Reading a nanobody's interface with a PqqD family protein, one mutant at a time

The target is a PqqD family protein from Rhodospirillaceae bacterium, and the binder is a nanobody; both are numbered straight along the chains shown.

Target sequence: MQHGRLLRNFAQKNQRFIVSEKKTYSRNPAVTETDIDDELFLVEPESEEVFYMDTVSAGLWRLLEEPASFQDIISVYSAAFPDSDSKQIENDLRKALDDLLERGLALE

Starting nanobody sequence: EVQLQASGGGLVQAGGSLRLSCAASRSISSIKLMGWYRQAPGKQRELVASISSRGSTLYPDSVKGRFAISRDNAENTVYLQMNSLKPEDTAVYYCNTQEGYLESFWGQGTQVTVSS

Backbone model:
């Protein structure tokens, strides 16, 4: 998505290490969560649209119960999935986080 | 990708009933979430009903007890039964699917007009 690419390009231009490491993310507090058949769904507050959370995004949402940096999130997932490729974990999490931000389900 | 065709709208007196249909262009048996939304003039689109692939349903308080969503996988169709209709139910009704992660597909709307 263009939004995710713009964020990556911005980070590359603005000394990416410092800006990215300090930023924290949180849940949008107006979002309502509902468990249906052991699957997580989120309700966006303005549109009231319901979104299905896949396994990666559900875990990310649970981690954001408290504000967390992207590095914190990567660390938790890497520890939970030690046999998985760490670059693939990072890519999947970046995409999932960007998607939550684009939909207003998570906040910077 | 799925195409959705909503139908069944019309003009009805308050207290009346309508049944909306949403026909999908392909199998809906694996679609995780389907729903109905509505938009009145000058207002934001709002959820009316949703149903999971396992049959669990969600309704806002404004329609709970009056509206019922159901799905018929053999006919690739989702229905909205609307009973005890009120003038405030007047809106264009849209059906929606979420097929993959965070990807929503919307049908064309069908107008429901409830006269007092």
């Amino acid at each position: 998505m263009q939004h995710g690419r713009l964020l990556r390009n911005f980070a590359q231009k603005n000394q990416r290490f410092i800006v990215s490491e300090k930023k924290t993310y949180s849940r949008n507090p107006a979002v309502t969560e509902t468990d249906i058949d052991d699957e997580l769904f989120l309700v966006e507050p303005e549109s009231e649209e319901v979104f299905y959370m896949d396994t990666v995004s559900a875990g990310l949402w649970r981690l954001l119960e408290e504000p967390a940096s992207f590095q914190d999130i990567i660390s938790v997932y890497s520890a939970a999935f030690p046999d998985s490729d760490s670059k693939q974990i990072e890519n999947d999490l970046r995409k999932a986080l960007d998607d939550l931000l684009e939909r207003g389900l998570a906040l910077e | 990708e799925v195409q959705l065709q909503a139908s069944g709208g019309g003009l009805v007196q308050a207290g009346g009933s309508l049944r909306l249909s949403c026909a999908a262009s392909r199998s809906i048996s694996s679609i995780k979430l389907m729903g109905w939304y509505r938009q009145a003039p000058g207002k934001q689109r709002e959820l009316v009903a949703s149903i999971s692939s396992r049959g669990s349903t969600l309704y806002p308080d404004s329609v709970k007890g009056r509206f019922a969503i159901s799905r018929d996988n053999a006919e690739n169709t989702v229905y909205l039964q609307m009973n005890s209709l009120k003038p405030e139910d007047t809106a264009v009704y849209y059906c929606n699917t979420q097929e993959g992660y965070l990807e929503s597909f919307w049908g064309q709307g069908t107008q429901v007009t409830v006269s007092s």

Every structure and every ranking described here is computed, and no experiment has yet checked any of them.

What happens with asparagine in place of the binder's Lys32 and lysine in place of its Arg54? Lys32, in the first binding loop (CDR1), forms a salt bridge with the target's Glu39 and packs on its Tyr52. Arg54, in CDR2, packs on the target's Asp37 and hydrogen-bonds to its backbone. The mutant ranks about level with the starting design, which remains the best design so far. Asn32 keeps Tyr52 but loses the salt bridge, while Lys54 now packs on Glu39. Perhaps keeping one positive charge beside Glu39 offsets losing the other.

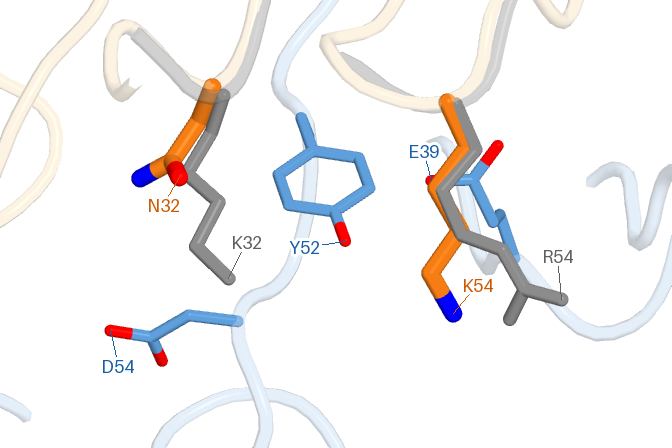
The old side chains (gray) and the new ones (orange) for asparagine in place of Lys32 and lysine in place of Arg54, near the target's Glu39, Tyr52 and Asp54 (blue). In every panel, a dashed line is a polar contact in that particular model; the text follows the consensus of the predictions, so the two can differ.

Now move to CDR3: how does the starting design respond to asparagine in place of Glu99 and histidine in place of Tyr101? Glu99 has no steady contact with the target. Tyr101 packs on the target's Met53, Asp54, Ser57 and Asp99, and hydrogen-bonds to Ser57. This mutant ranks higher and becomes the best design so far. His101 gives up most of that surface but keeps Asp99, now with a hydrogen bond. Removing a negative charge at 99 may also suit an acidic target, though the two swaps can't be told apart.

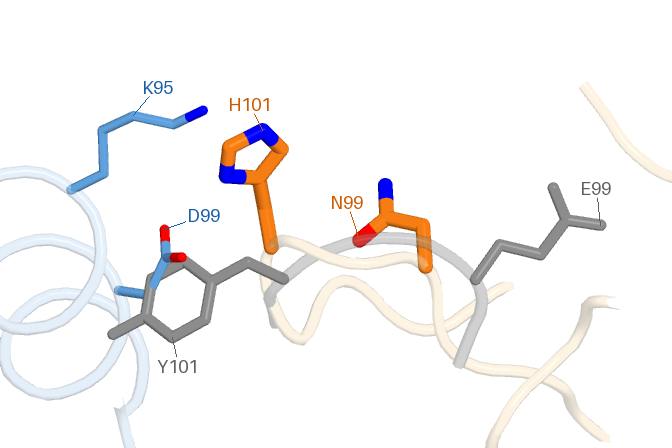
Histidine in place of Tyr101 and asparagine in place of Glu99, with the target's Lys95 and Asp99.

Can two contact positions take larger aromatic side chains, with tyrosine in place of Ser52 and phenylalanine in place of Leu102? Ser52, in CDR2, hydrogen-bonds to the target's Glu39 and packs on Phe41 and Tyr52. Leu102, in CDR3, packs on Phe51, Met53, Asp99 and Arg103. The mutant ranks far lower, so both swaps are dropped. The model no longer settles on a trustworthy placement, leaving no new contacts to read. The added bulk may not fit, but which swap does the harm is unknown.

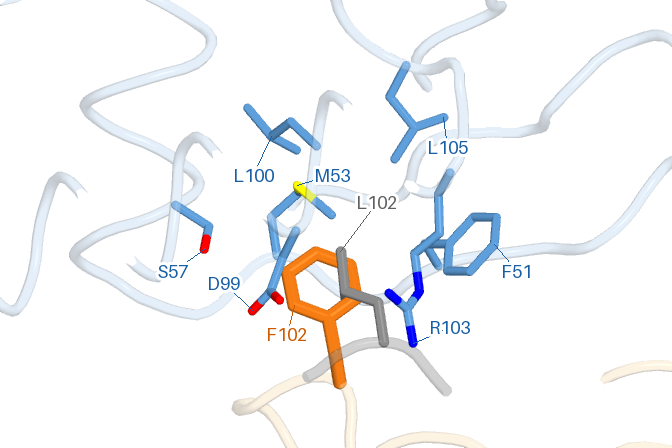
Phenylalanine in place of Leu102, beside the target's Phe51, Met53, Asp99 and Arg103.

What about two small polar exchanges, serine in place of Thr57 and asparagine in place of Ser104? Thr57, in CDR2, only grazes the target's Ile36. Ser104, in CDR3, hydrogen-bonds to Glu49. The pair ranks higher, and both swaps are carried forward in a new best design so far. Ser57 still only grazes Ile36, and Asn104 keeps the bond to Glu49. Nearby, Trp106 regains packing on Glu49 and Ser50 now packs on the target's Val50. These changes are modest, and they don't show which swap matters.

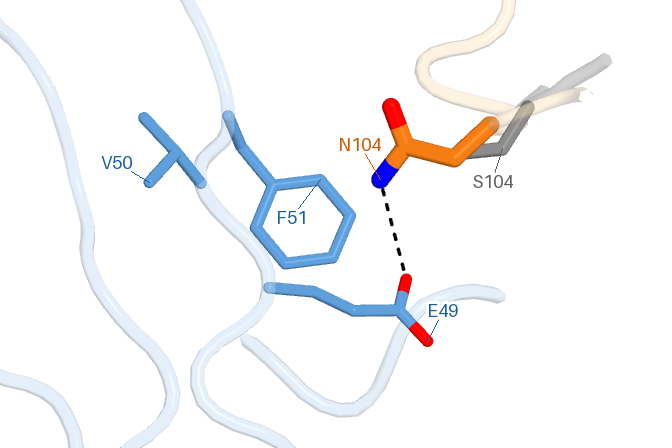
Asparagine in place of Ser104, near the target's Glu49, Val50 and Phe51.

Would the CDR3 tip do better with tyrosine back in place of His101, joined by phenylalanine in place of Leu102? In the best design so far, His101 packs on the target's Lys95 and Asp99 and hydrogen-bonds to Asp99, while Leu102 fills its place among Phe51, Met53, Asp99 and Arg103. The mutant ranks far lower and is set aside. Again the predicted placement is unreliable, so there are no contacts to compare. Two larger rings side by side may crowd this spot, though neither is tested alone here.

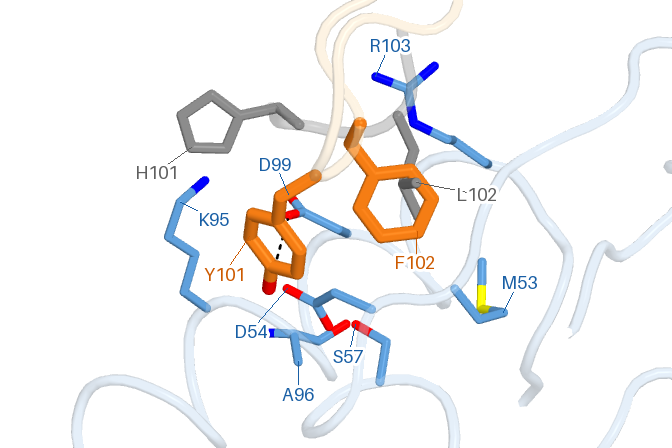
Phenylalanine in place of Leu102 and tyrosine in place of His101, near the target's Met53, Lys95, Asp99 and Arg103.

Does CDR2 have room for methionine in place of Ser50 and tyrosine in place of Leu58? Ser50 packs on the target's Val50, and Leu58 on Thr34, Ile36 and Val50. This mutant ranks far lower, and the best design so far stands. Met50 still packs on Val50, but Tyr58 keeps only Ile36, and neighboring Ser56 loses its own packing on Ile36. A larger, more polar side chain at 58 may be a poorer match for this greasy patch, though the swap at 50 could share the blame.

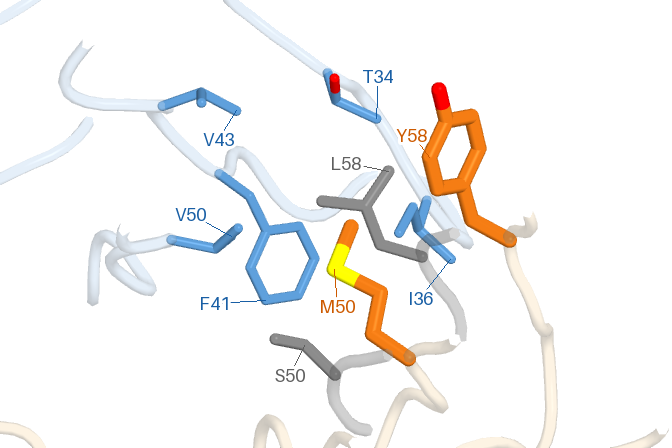
Tyrosine in place of Leu58 and methionine in place of Ser50, with the target's Thr34, Ile36 and Val50.

If Leu102 is changed alone, with tyrosine in place of Leu102, what follows? The leucine packs on the target's Phe51, Met53, Asp99 and Arg103. Here the ranking is about the same, so the leucine stays. Tyr102 keeps all that packing, adds Ser57, and hydrogen-bonds to Ser57 and to both the side chain and backbone of Asp54. His101, meanwhile, loses Lys95. The contacts don't explain why the extra bonds bring no gain; they do show that a longer list of contacts need not mean a higher rank.

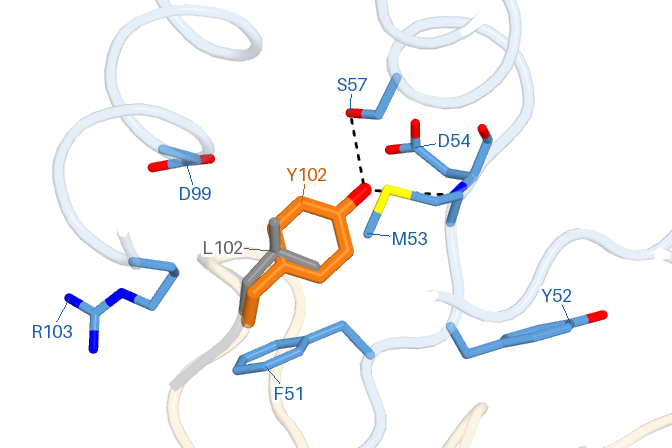
Tyrosine in place of Leu102, reaching the target's Asp54 and Ser57 near Phe51, Met53 and Asp99.

How much does the shape of a greasy side chain matter? Consider isoleucine in place of Leu33, together with tyrosine in place of His101. Leu33, in CDR1, packs on the target's Phe41, Val50, Phe51 and Tyr52; His101 holds Asp99 and packs on Lys95. The mutant ranks far lower and goes no further. No dependable arrangement comes out of the model. Isoleucine is as greasy as leucine but branches differently, which might upset the packing; equally, the tyrosine might be at fault.

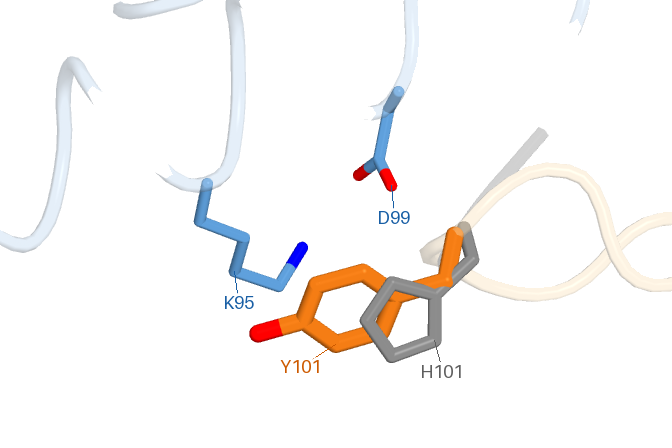
Tyrosine in place of His101, with the target's Lys95 and Asp99.

The target is acidic around CDR2, so what does arginine in place of Ser56 do there? The serine hydrogen-bonds to the target's Asp37 and Glu39 and packs on Ile36 and Phe41. On its own, this swap ranks lower, and the serine is kept. Arg56 does form a salt bridge with Asp37, and it packs on Ile36, Asp37 and Glu39. But Phe41 is lost, and so is the bond from Arg54 to the backbone of Asp37. The new charge probably gains less than its bulk disturbs.

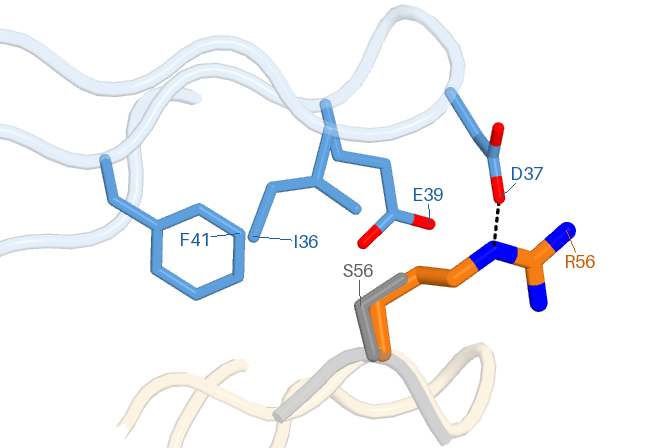
Arginine in place of Ser56, near the target's Ile36, Asp37, Glu39 and Phe41.

Next, isoleucine in place of Gln98 and arginine in place of His101: can CDR3 trade its polar contacts this way? Gln98 hydrogen-bonds to the backbone of the target's Val50 and Tyr52 and packs on Phe51, while His101 bonds to Asp99. The mutant ranks far lower, and neither swap is kept. Ile98 packs on Val50 and Tyr52 but cannot replace the lost hydrogen bonds. Arg101 only skims Tyr52, Asp54 and Lys95, perhaps because Lys95 carries the same positive charge.

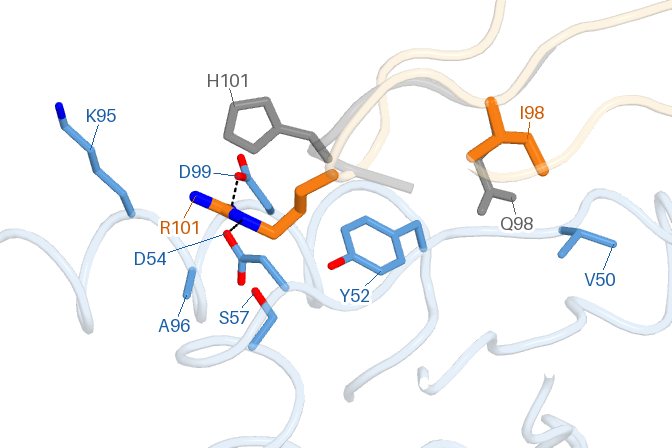
Arginine in place of His101 and isoleucine in place of Gln98, near the target's Val50, Tyr52, Lys95 and Asp99.

Might a charge be tolerated at the center, with lysine in place of Leu33 and threonine in place of Ser52? Leu33 sits against the target's Phe41, Val50, Phe51 and Tyr52; Ser52 bonds to Glu39 and packs on Phe41 and Tyr52. The answer is a far lower rank, and the best design so far is unchanged. Lys33 holds on to Phe41 and Val50, with a bond to the backbone of Val50, but loses the aromatic pair. Thr52 shifts its bond to Asp37. A charged side chain is likely a poor match for such greasy surroundings.

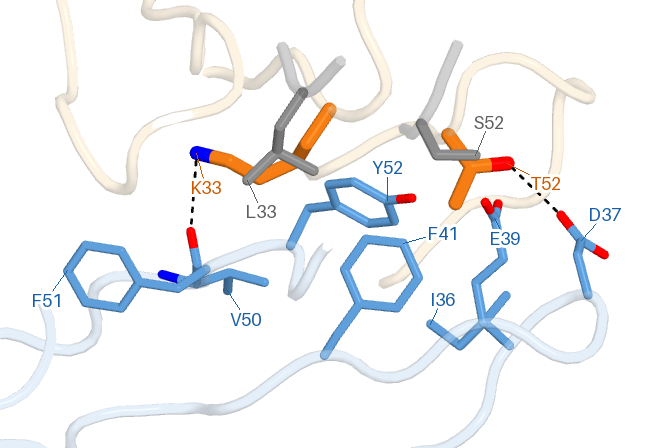
Lysine in place of Leu33 and threonine in place of Ser52, with the target's Asp37, Glu39, Phe41, Val50 and Tyr52.

What if serine in place of Arg54 is paired with tyrosine in place of His101? Arg54 packs on the target's Glu39 and bonds to the backbone of Asp37; His101 works against Asp99 and Lys95. This pair ranks far lower, and arginine and histidine both remain. Yet Tyr101 now packs on Tyr52, Met53, Asp54, Ser57 and Asp99, with a hydrogen bond to Ser57, and Ser54 bonds to Asp37. The uncharged serine gives up the arginine's attraction to the acidic residues, which may be part of the cost.

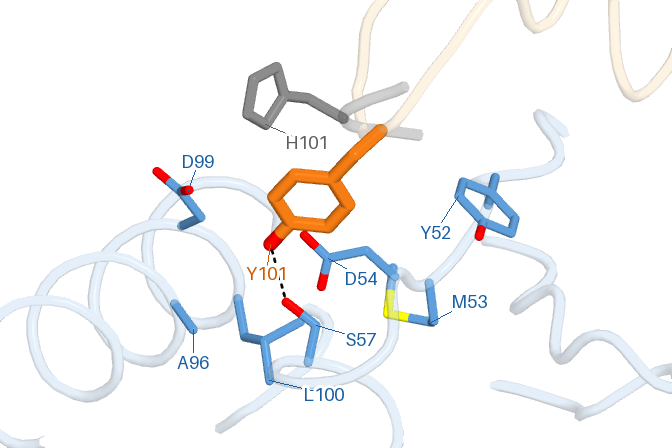
Tyrosine in place of His101, near the target's Met53, Asp54, Ser57 and Asp99.

Back at position 56, how does a greasy side chain fare, with leucine in place of Ser56? The serine still bonds to the target's Asp37 and Glu39 and packs on Ile36 and Phe41. Leucine alone ranks far lower, and the serine stays again. Leu56 packs on Ile36, Asp37 and Glu39, but every hydrogen bond made from this position is gone, as is the contact with Phe41. Placing a greasy side chain against two acids that could otherwise be hydrogen-bonded is the likely problem.

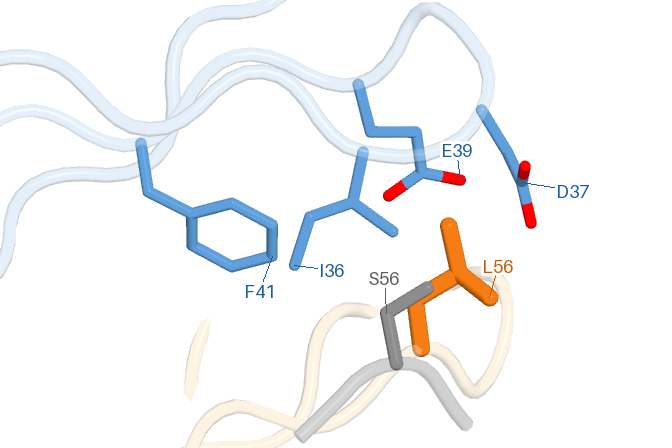
Leucine in place of Ser56, near the target's Ile36, Asp37, Glu39 and Phe41.

How much rests on Leu58, and what does alanine in place of Leu58 reveal? The leucine packs on the target's Thr34, Ile36 and Val50. Without it, the design ranks far lower, so leucine is retained. The model loses its grip on where the nanobody sits, and no contacts can be read for Ala58. Since this is the only swap, the loss belongs to it, and the likeliest reason is that alanine is too small to fill the greasy patch.

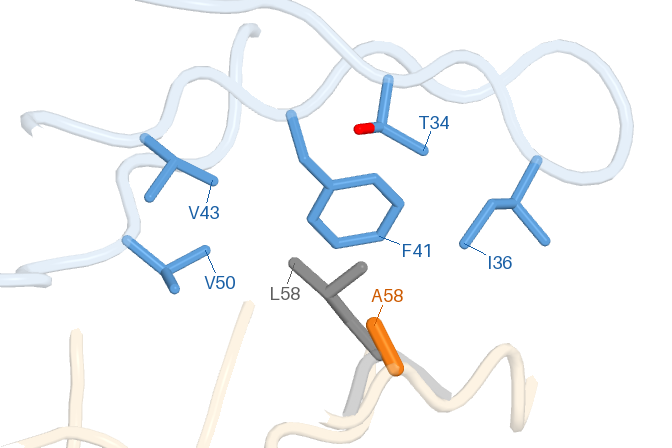
Alanine in place of Leu58, with the target's Thr34, Ile36 and Val50.

Some positions sit idle beside the interface. What does proline in place of Ser53 do in CDR2, where the serine has no steady contact with the target? Proline ranks higher, and the mutant takes over as the best design so far. Pro53 packs on the target's Tyr52, Arg45 in the framework gains a salt bridge with Glu49, and the backbone of Leu102 hydrogen-bonds to Arg103. A greasy, rigid ring lying against an aromatic one is a plausible source of the gain.

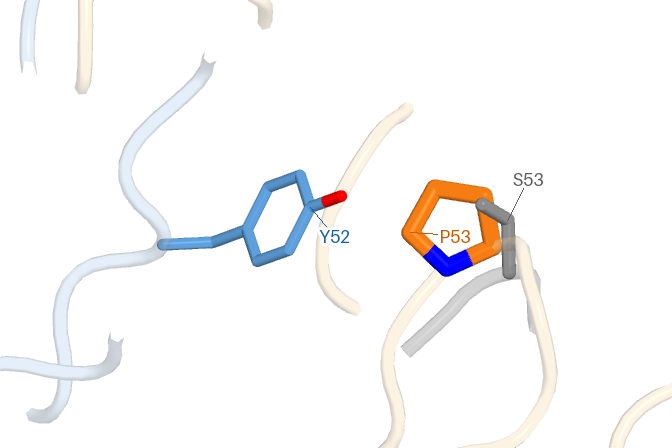
Proline in place of Ser53, beside the target's Tyr52.

Can Ser52 give way to something larger if its neighborhood is trimmed, with histidine in place of Ser52 and alanine in place of Ser57? Ser52 bonds to the target's Glu39 and packs on Phe41 and Tyr52, while Ser57 only grazes Ile36. The mutant ranks far lower, and both serines stay. His52 still packs on Glu39, Phe41 and Tyr52, but its hydrogen bond now goes to Tyr52. Losing the bond to Glu39 may matter, though the contacts hardly account for so large a drop.

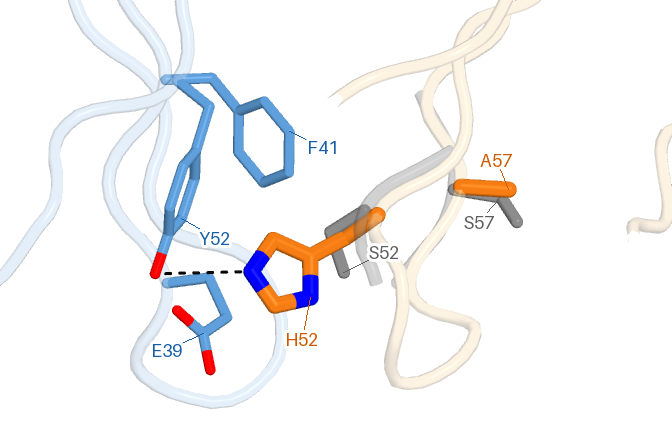
Histidine in place of Ser52 and alanine in place of Ser57, near the target's Glu39, Phe41 and Tyr52.

And what of two positive charges together, arginine in place of Leu33 and lysine in place of Gln98? Leu33 packs on the target's Phe41, Val50, Phe51 and Tyr52; Gln98 bonds to the backbone of Val50 and Tyr52 and packs on Phe51. The mutant ranks far lower, and the proline-bearing design remains the best. No reliable placement emerges. Charges set among greasy and aromatic residues are a likely cause, though the pair hides each swap's share.

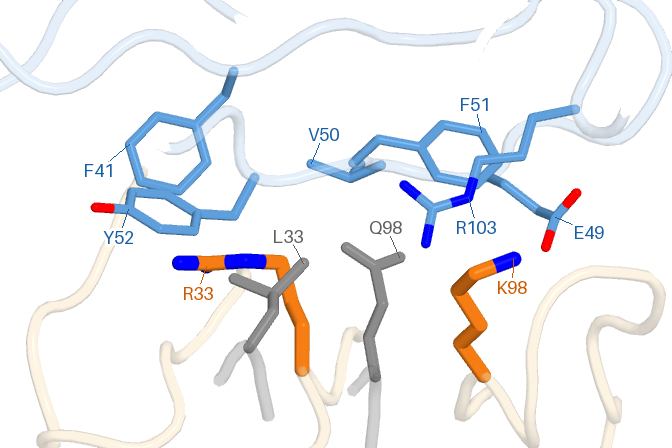
Arginine in place of Leu33 and lysine in place of Gln98, near the target's Phe41, Val50, Phe51 and Tyr52.

The overall best design is therefore the starting nanobody with proline at 53, serine at 57, asparagine at 99, histidine at 101 and asparagine at 104. It ranks far higher than the start, and its predicted interface is a confident one.

Final nanobody sequence: EVQLQASGGGLVQAGGSLRLSCAASRSISSIKLMGWYRQAPGKQRELVASISPRGSSLYPDSVKGRFAISRDNAENTVYLQMNSLKPEDTAVYYCNTQNGHLENFWGQGTQVTVSS

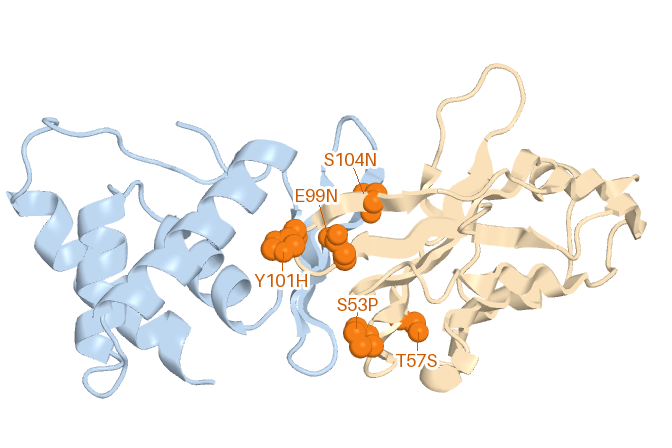
The whole final complex, with the target in pale blue, the nanobody in pale orange, and the side chains that differ from the start as orange spheres.

What does this target want from a binder? The predictions favor a greasy core with polar contacts around it. Leu58 is the clearest anchor: it lies against the target's Ile36 and Val50, and cutting it down to alanine is costly by itself. Leu33 faces Phe41, Val50, Phe51 and Tyr52, and every mutant that replaces it ranks far lower, though always with a second swap present. At 102, leucine and tyrosine do about equally well; phenylalanine appears only in pairs that fail, so its own effect stays open.

Around that core, small polar side chains suit the acidic edge. Ser56 is best left as serine, since arginine and leucine each rank lower alone. Ser52 also looks worth keeping, with its bond to Glu39, but its replacements were never tested alone. Gln98 reaches the backbone of Val50 and Tyr52, and the pairs that remove it do badly. Asn104 keeps a bond to Glu49. A positive charge at 54 fits beside Asp37 and Glu39, and lysine seems able to stand in for arginine there.

Position 101 favors histidine against Asp99, though only in combination with other swaps. Proline at 53, tested alone, shows that an idle position beside Tyr52 can be put to use. What the predictions advise against is bulk or charge pushed into the greasy core, greasy side chains facing the acids, and trust in a longer list of contacts as proof of a better design.